# Tuning a nanobody against a DUF86 protein

The target was a bacterial protein containing a DUF86 domain.

Target sequence: MNSGDLQRIMHILTYCRDIESFIKRFGMDYQAFIMDRAYFNAVSMCILQIGELANGLSVEFREETKEQMQWDLIRGMRNWLAHAYTEMDENVIWETATNSIPVLLHFCKKVIAQVTNDKGL

Its site was largely helical, mixing nonpolar side chains with polar and charged ones. The binder was a 118-residue nanobody with three variable loops, CDR1 to CDR3. Numbering runs sequentially along each chain, without an antibody scheme.

Starting binder: QVQLVEYGGGSVQAGGYLRLSCVASGSTDRINIMGWYRQAPGKERELVASITRRGGTDYADSVKGRFTISRDNAKNTVYLQMNSLKPEDTAVYYCAAHRGFVGPTDYWGQGTQVTVSS

Predicted starting complex, target first:
């Protein structure tokens, strides 16, 4: 994993934490999510940024971690956000934010912790 | 808890067409994304096309304009229309089901063979 990959993983983690913060702020409630454009847009923008950052990860890193993360699906999501924002499925975004993002957050923490341990810190 | 069964594979001449279907059964209420993957001999499995519950689609560059993914939510079925088939499309095609865009694939079908001869 190169330093560019590490930087991207750290930024992905930040966006995952932002999504957690928005859920805490606005509420873990699907009806609130679809009815409040600020809530929906805040979460969706974080997911877009995660998709862009994931697309920037090196091929080597994506191949090494493909058993843990479906990077091709994340790339597909970015393409939708880039081309057809109004076609986004609120259920897919909500499911991603509430169930997939916690898994990604944990993965990012493990990657960062592994790099720290490898350096003897 | 979710079962996926693919249908429609077979052999066809180059330039021909096939339509694959994938029927999902079981606890499908949290399945939001369906995808078609393929694996050619000696190659890694690759995502070919994906579709969300509302019909948003994405395609691999190698199949854009030739393949169309669609779904019938009432039948819990996803289709892959494959037109203008080429010998390089020869592979085992797998249906997959996902809860969201991030994380591991939740469920896989058994696969169906597609063979395109020149």
């Amino acid at each position: 994993m190169n330093s560019g990959d590490l930087q991207r993983i750290m930024h992905i983690l930040t966006y995952c934490r932002d999504i957690e913060s928005f859920i805490k702020r606005f509420g873990m409630d699907y009806q609130a999510f679809i009815m409040d454009r600020a809530y929906f847009n805040a979460v969706s923008m974080c997911i877009l940024q995660i998709g862009e950052l994931a697309n920037g990860l090196s091929v080597e890193f994506r191949e090494e971690t493909k058993e843990q993360m479906q990077w091709d699906l994340i790339r597909g999501m970015r393409n939708w956000l880039a081309h057809a924002y109004t076609e986004m499925d609120e259920n897919v975004i909500w499911e991603t934010a509430t169930n997939s993002i916690p898994v990604l957050l944990h993965f990012c923490k493990k990657v960062i912790a592994q790099v720290t341990n490898d350096k003897g810190l | 808890q979710v079962q996926l069964v693919e249908y429609g594979g077979g052999s066809v001449q180059a330039g021909g067409y096939l339509r694959l279907s994938c029927v999902a059964s079981g606890s499908t209420d949290r399945i939001n994304i369906m995808g078609w993957y393929r694996q050619a001999p000696g190659k890694e499995r690759e995502l070919v096309a994906s579709i969300t519950r509302r019909g948003g689609t994405d395609y691999a560059d190698s199949v854009k304009g030739r393949f169309t993914i669609s779904r019938d939510n009432a039948k819990n079925t996803v289709y892959l229309q494959m037109n203008s088939l080429k010998p390089e499309d020869t592979a085992v095609y797998y249906c997959a089901a996902h809860r969201g865009f991030v994380g591991p694939t939740d469920y896989w079908g058994q696969g169906t063979q597609v063979t395109v001869s020149s």

Every structure and binding outcome here was computed, and none was measured. Each design made one or more swaps in the incumbent, the best binder up to that point, and was compared with it.

## 1. G56R and V102R

With G56R in CDR2 and V102R in CDR3, predicted binding became far looser. G56 had grazed target W80, while V102 had rested against target M69 and S100. No reliable pose emerged, so neither arginine could be singled out. The starting binder remained the incumbent.

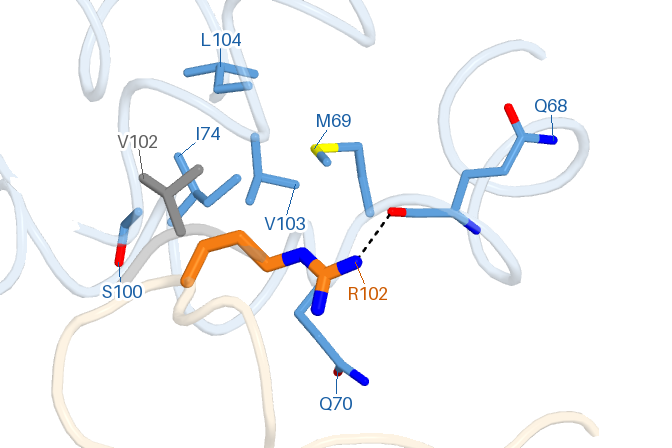
V102R near target M69, I74 and L104, with the old side chain gray, the new one orange and target residues blue. The close-ups each come from a single predicted structure, whose polar contacts are dashed; the description keeps to bonds found in a majority of the models.

## 2. T105R

T105R in CDR3 seemed inconsequential for predicted binding. The threonine had lacked a steady partner, whereas the arginine formed a salt bridge with target E67. Exposed charge pairs compete with water, which may explain the lack of benefit. The swap was not kept.

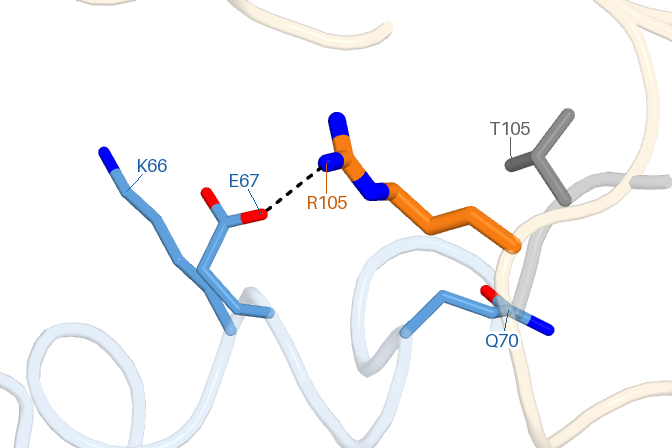
T105R with target K66, E67 and Q70.

## 3. V102F

The V102F variant's affinity was estimated to be far higher than the incumbent's. Valine had reached target M69 and S100. Phenylalanine nestled among target I50, I74, M77, T96, S100, I101 and L104, and its backbone hydrogen-bonded to S100. The ring apparently filled a hydrophobic pocket that valine could not. This design became the incumbent.

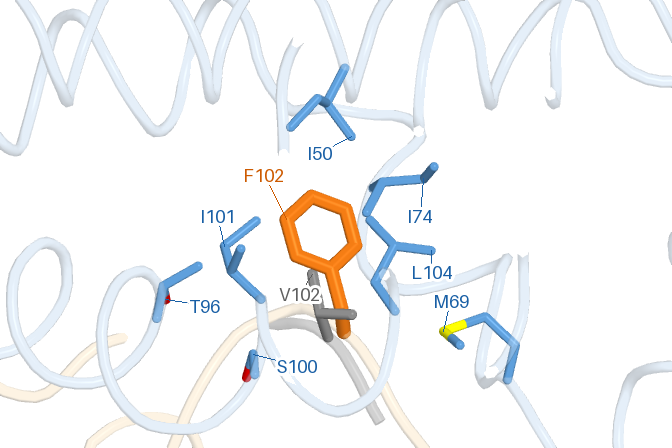
V102F among target I50, I74, I101 and L104.

## 4. D58P and F101R

Introducing D58P in CDR2 and F101R in CDR3 gave much looser predicted binding. Proline lost the aspartate's salt bridge to target R75. Arginine still lay against target M77, W80 and V92, as phenylalanine had, but brought a charge into nonpolar surroundings. Either change could have been costly, and both were dropped.

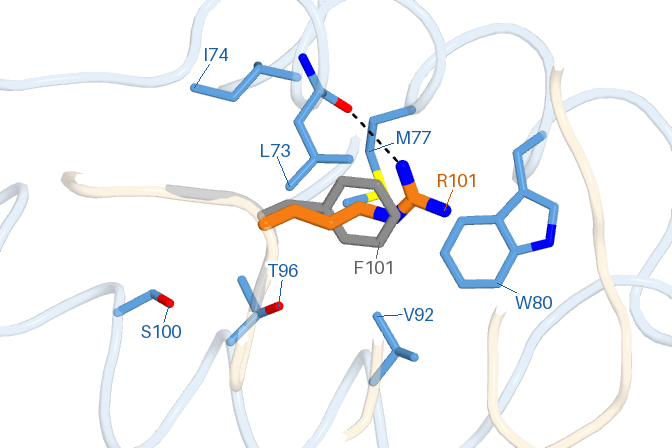
F101R with target L73, M77, W80 and V92.

## 5. R99S and G103Y

Together, R99S and G103Y in CDR3 appeared strongly unfavorable to predicted binding. Serine gave up the arginine's hydrogen bond to target N99. Tyrosine touched target V103 but lost the glycine's backbone hydrogen bond to target Q70. Binder F102 also lost its bond to target S100, suggesting a disturbed loop. The incumbent stayed.

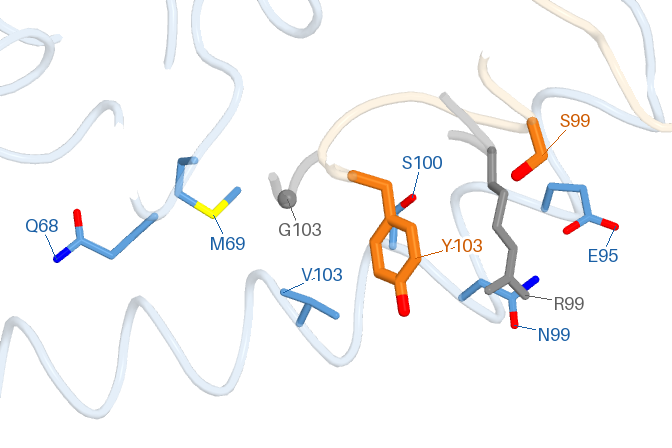
G103Y and R99S near target E95, N99 and V103.

## 6. N32S and G100P

With N32S in CDR1 and G100P in CDR3, estimated affinity fell far below the incumbent's. N32 had hydrogen-bonded to target N91, while G100 had only brushed the target. Proline may have restricted the loop's backbone, but without a trustworthy pose the cause remained open. Neither swap was retained.

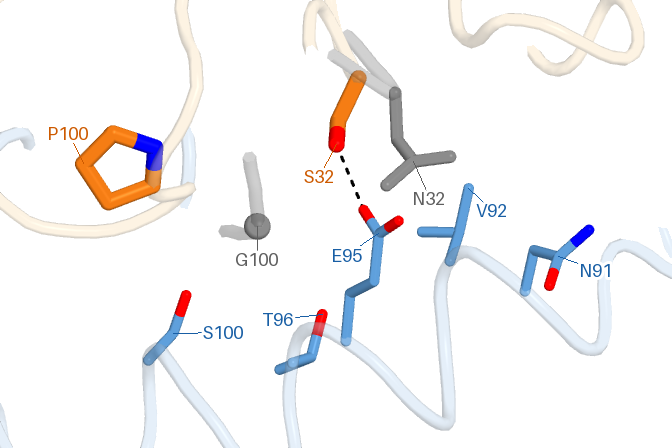
N32S and G100P near target N91, V92 and T96.

## 7. R30G and G103Y

Pairing R30G in CDR1 with G103Y made modelled binding much looser. Glycine removed a salt bridge to target E95 and a hydrogen bond to target N99. Tyrosine leaned on that asparagine, but the backbone bond to target Q70 vanished again. Both designs carrying G103Y were discarded, though neither tested it alone.

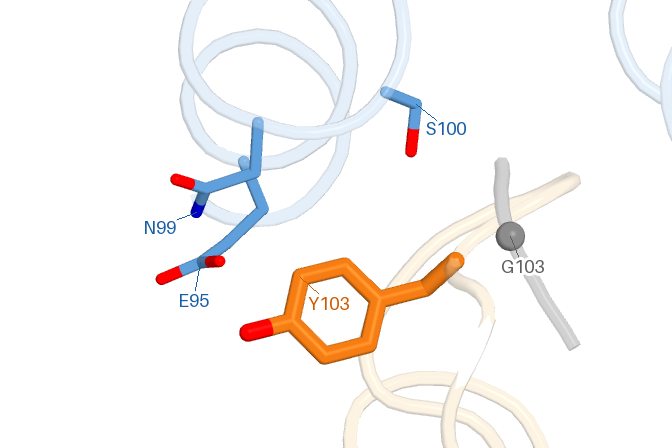
G103Y near target E95, N99 and S100, with the old binder laid onto the new pose.

## 8. R30D and F102T

The combination of R30D and F102T looked unfavorable to predicted binding. Aspartate lost the arginine's salt bridge to target E95 and found no steady partner. Threonine touched target M69, S100 and V103 but left the pocket's I74, M77 and L104. Both losses plausibly contributed, and the incumbent stood.

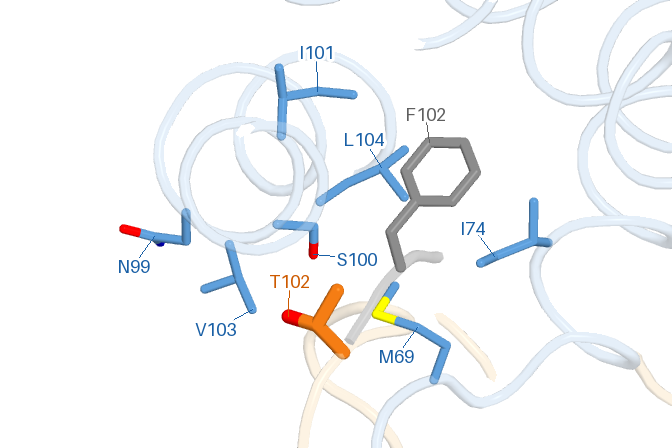
F102T with target M69, I74, S100 and L104.

## 9. I33G

The affinity of the CDR1 variant I33G was estimated to be far below the incumbent's. Isoleucine had packed against target V92, whereas glycine scarcely reached target W80. The pose shifted, and binder D58 lost its salt bridge to target R75. I33 probably helped seat the binder, and it was retained.

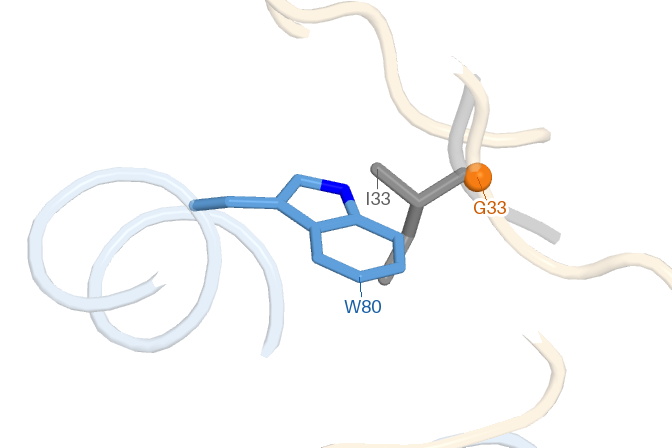
I33G near target W80, with the old binder laid onto the new pose.

## 10. R54N and P104S

With R54N in CDR2 and P104S in CDR3, predicted binding loosened. Asparagine stayed against target D89, trading the arginine's hydrogen bond to the backbone of target E87 for a backbone bond to D89. Serine hydrogen-bonded to target S100, where proline had made only glancing contacts. Losing a positive charge near acidic residues, or proline's rigidity, may have outweighed this. Both swaps were dropped.

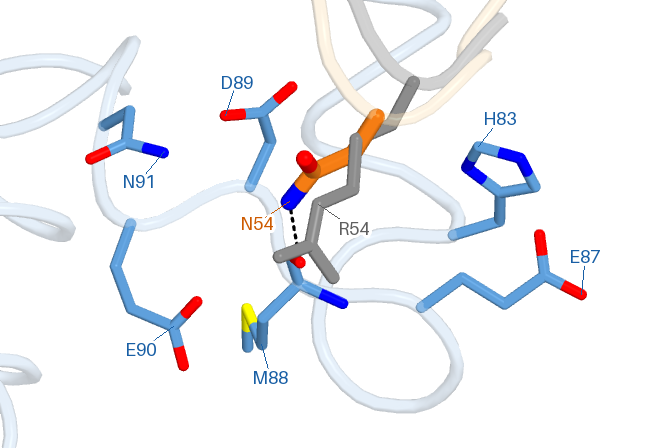
R54N beside target E87, D89 and E90.

## 11. H98I

H98I in CDR3 seemed unfavorable to predicted binding. Both histidine and isoleucine packed against target L73, so the direct contact explained little. Binder F102 lost its backbone bond to target S100, perhaps because the beta-branched isoleucine altered the loop. The incumbent was unchanged.

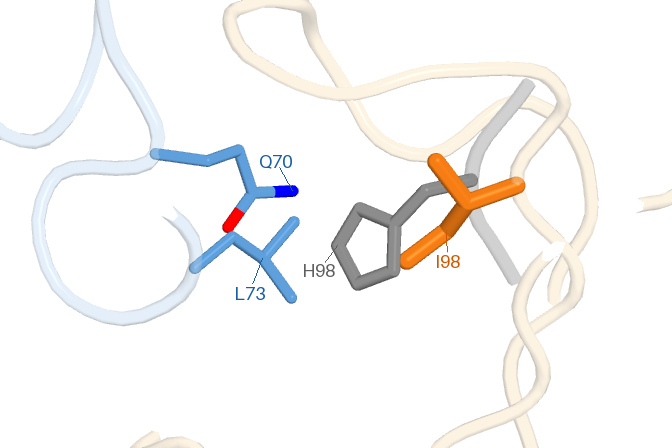
H98I beside target Q70 and L73.

## 12. Y59H and F102V

With Y59H in CDR2 and F102V, affinity was estimated to be far lower than the incumbent's. Histidine lost only a faint contact with target R75. Valine still reached target I74 and L104, but not I50, M77, T96 or I101. Given design 3, the underfilled pocket was the likelier cause. Neither swap was kept.

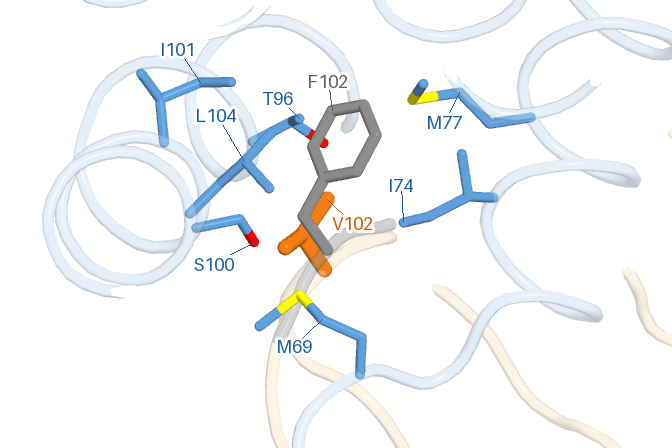
F102V among target I74, M77, T96 and L104.

## 13. N32L and H98N

Introducing N32L and H98N left predicted binding about steady. Leucine exchanged a hydrogen bond to target N91 for packing against target E95, while staying on V92. Asparagine preserved the histidine's contact with target L73. Binder R30 lost its salt bridge to target E95, suggesting that this pairing was dispensable. The incumbent held.

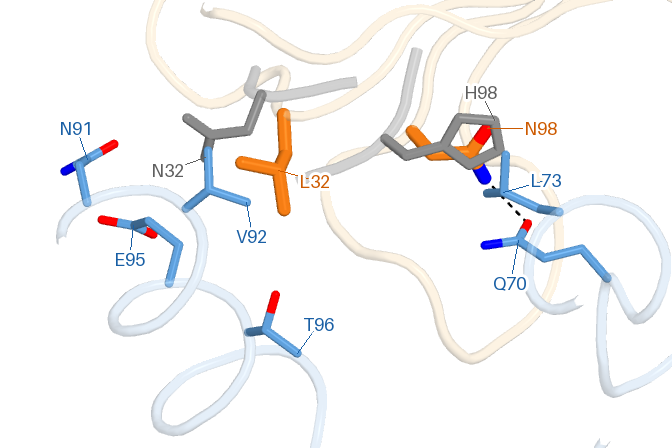
N32L and H98N with target L73, N91, V92 and E95.

## 14. R54K and H98L

R54K with H98L appeared favorable to predicted binding. Lysine stayed against target D89 and replaced the arginine's bond to target E87 with a salt bridge to target E90. Leucine touched target L73 more lightly than histidine had. The pose shifted, bringing binder framework residues Y37 onto target L73 and R45 into a salt bridge with target D72. Neither swap could be credited alone, and both entered the new incumbent.

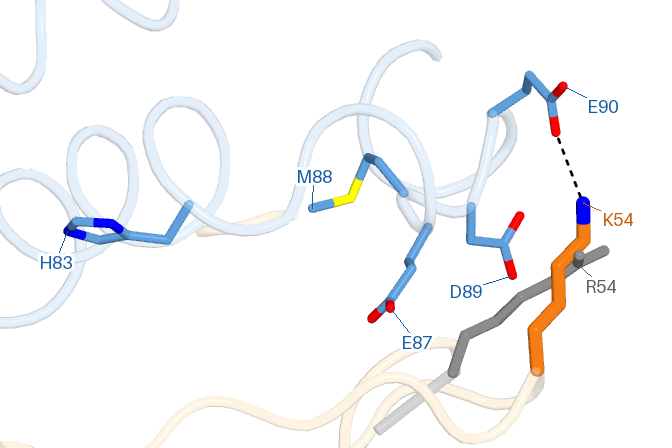
R54K beside target E87, D89 and E90.

## 15. D58I

The D58I variant's estimated affinity was below the incumbent's. Aspartate had been lying against target W80, whereas isoleucine settled on target G76. The pose moved, undoing the contacts of binder Y37 with target L73 and binder R45 with target D72. A small polar residue may have suited this spot better, and D58 stayed.

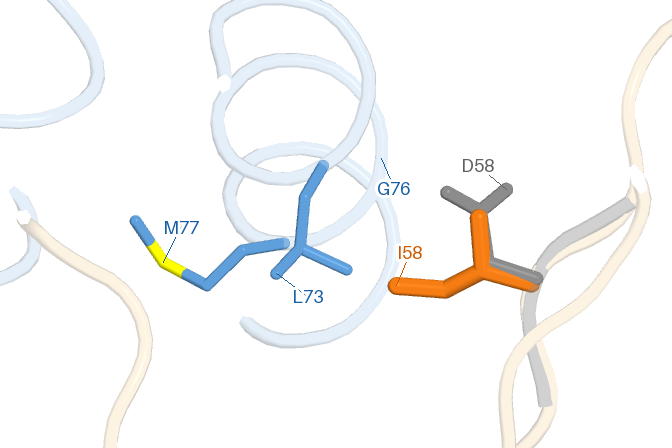
D58I near target L73, G76 and M77, with the old binder laid onto the new pose.

## 16. F102L

With F102L, modelled binding became far looser. Leucine kept target I74 and S100, including the backbone bond, but lost target L73, M77, T96 and L104. Since this swap came alone, it suggested that hydrophobicity was insufficient without the ring's size and shape. F102 remained.

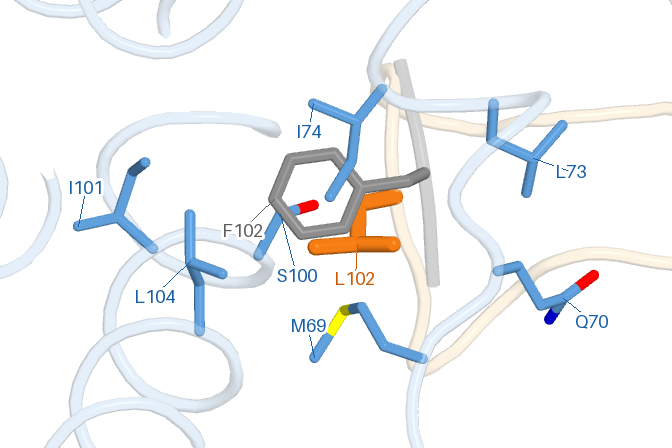
F102L among target L73, I74, S100 and L104.

## 17. D106Y

D106Y in CDR3 seemed strongly favorable to predicted binding. Aspartate had hydrogen-bonded to target Q70. Tyrosine also did so, and added packing against target Q70 and L73, probably because it combined a polar group with a broad ring. Binder E44 also ceased to sit near the like-charged target E63. This design became the incumbent.

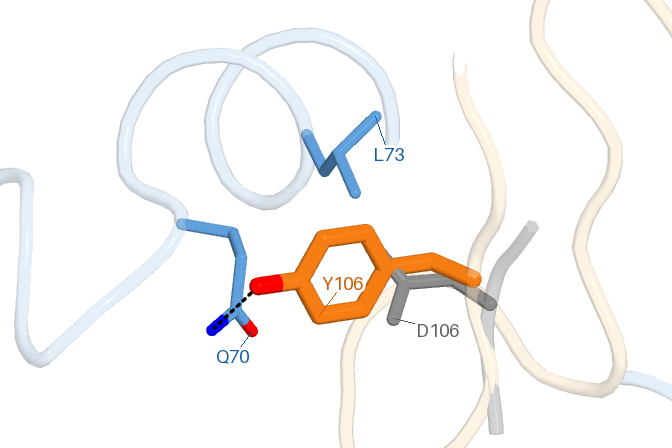
D106Y with target Q70 and L73.

## The final design and its lessons

Design 17 was the best overall, carrying R54K, H98L, V102F and D106Y. Its interface was modelled with confidence, and its predicted binding was far better than the starting binder's.

Final binder: QVQLVEYGGGSVQAGGYLRLSCVASGSTDRINIMGWYRQAPGKERELVASITRKGGTDYADSVKGRFTISRDNAKNTVYLQMNSLKPEDTAVYYCAALRGFFGPTYYWGQGTQVTVSS

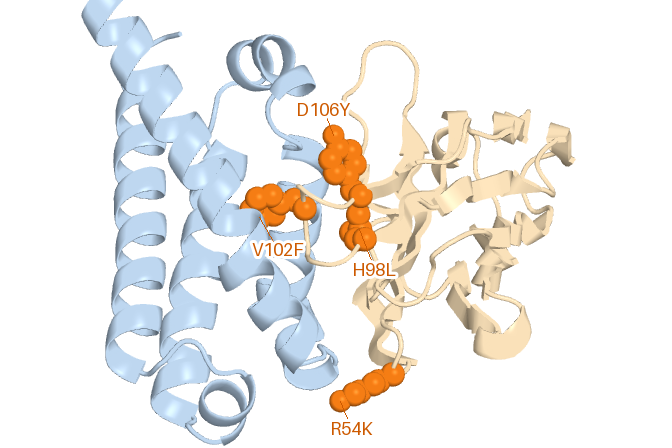
The whole final complex, with the target pale blue, the binder pale orange and side chains that differ from the start as orange spheres.

The predictions favored aromatic side chains in CDR3 most clearly. Binder position 102 called for phenylalanine in the pocket lined by target I74, M77, T96 and L104, and position 106 for tyrosine against target Q70 and L73. Binder F101 covered target M77, W80 and V92, although its role was never isolated.

Around this core, the predictions favored keeping binder I33 against target V92 and binder D58 near target N79 and W80. They also favored lysine at binder position 54, near target D89 and E90, paired with leucine at binder position 98.

Single swaps argued against a smaller aliphatic residue at binder position 102, glycine at 33, and isoleucine at 58 or 98. Paired swaps gave weaker warnings against arginine at 101 or 102, proline at 100 and tyrosine at 103. Overall, the predictions favored covering the target's nonpolar surface and preserving CDR3's backbone hydrogen bonds over simply adding a salt bridge.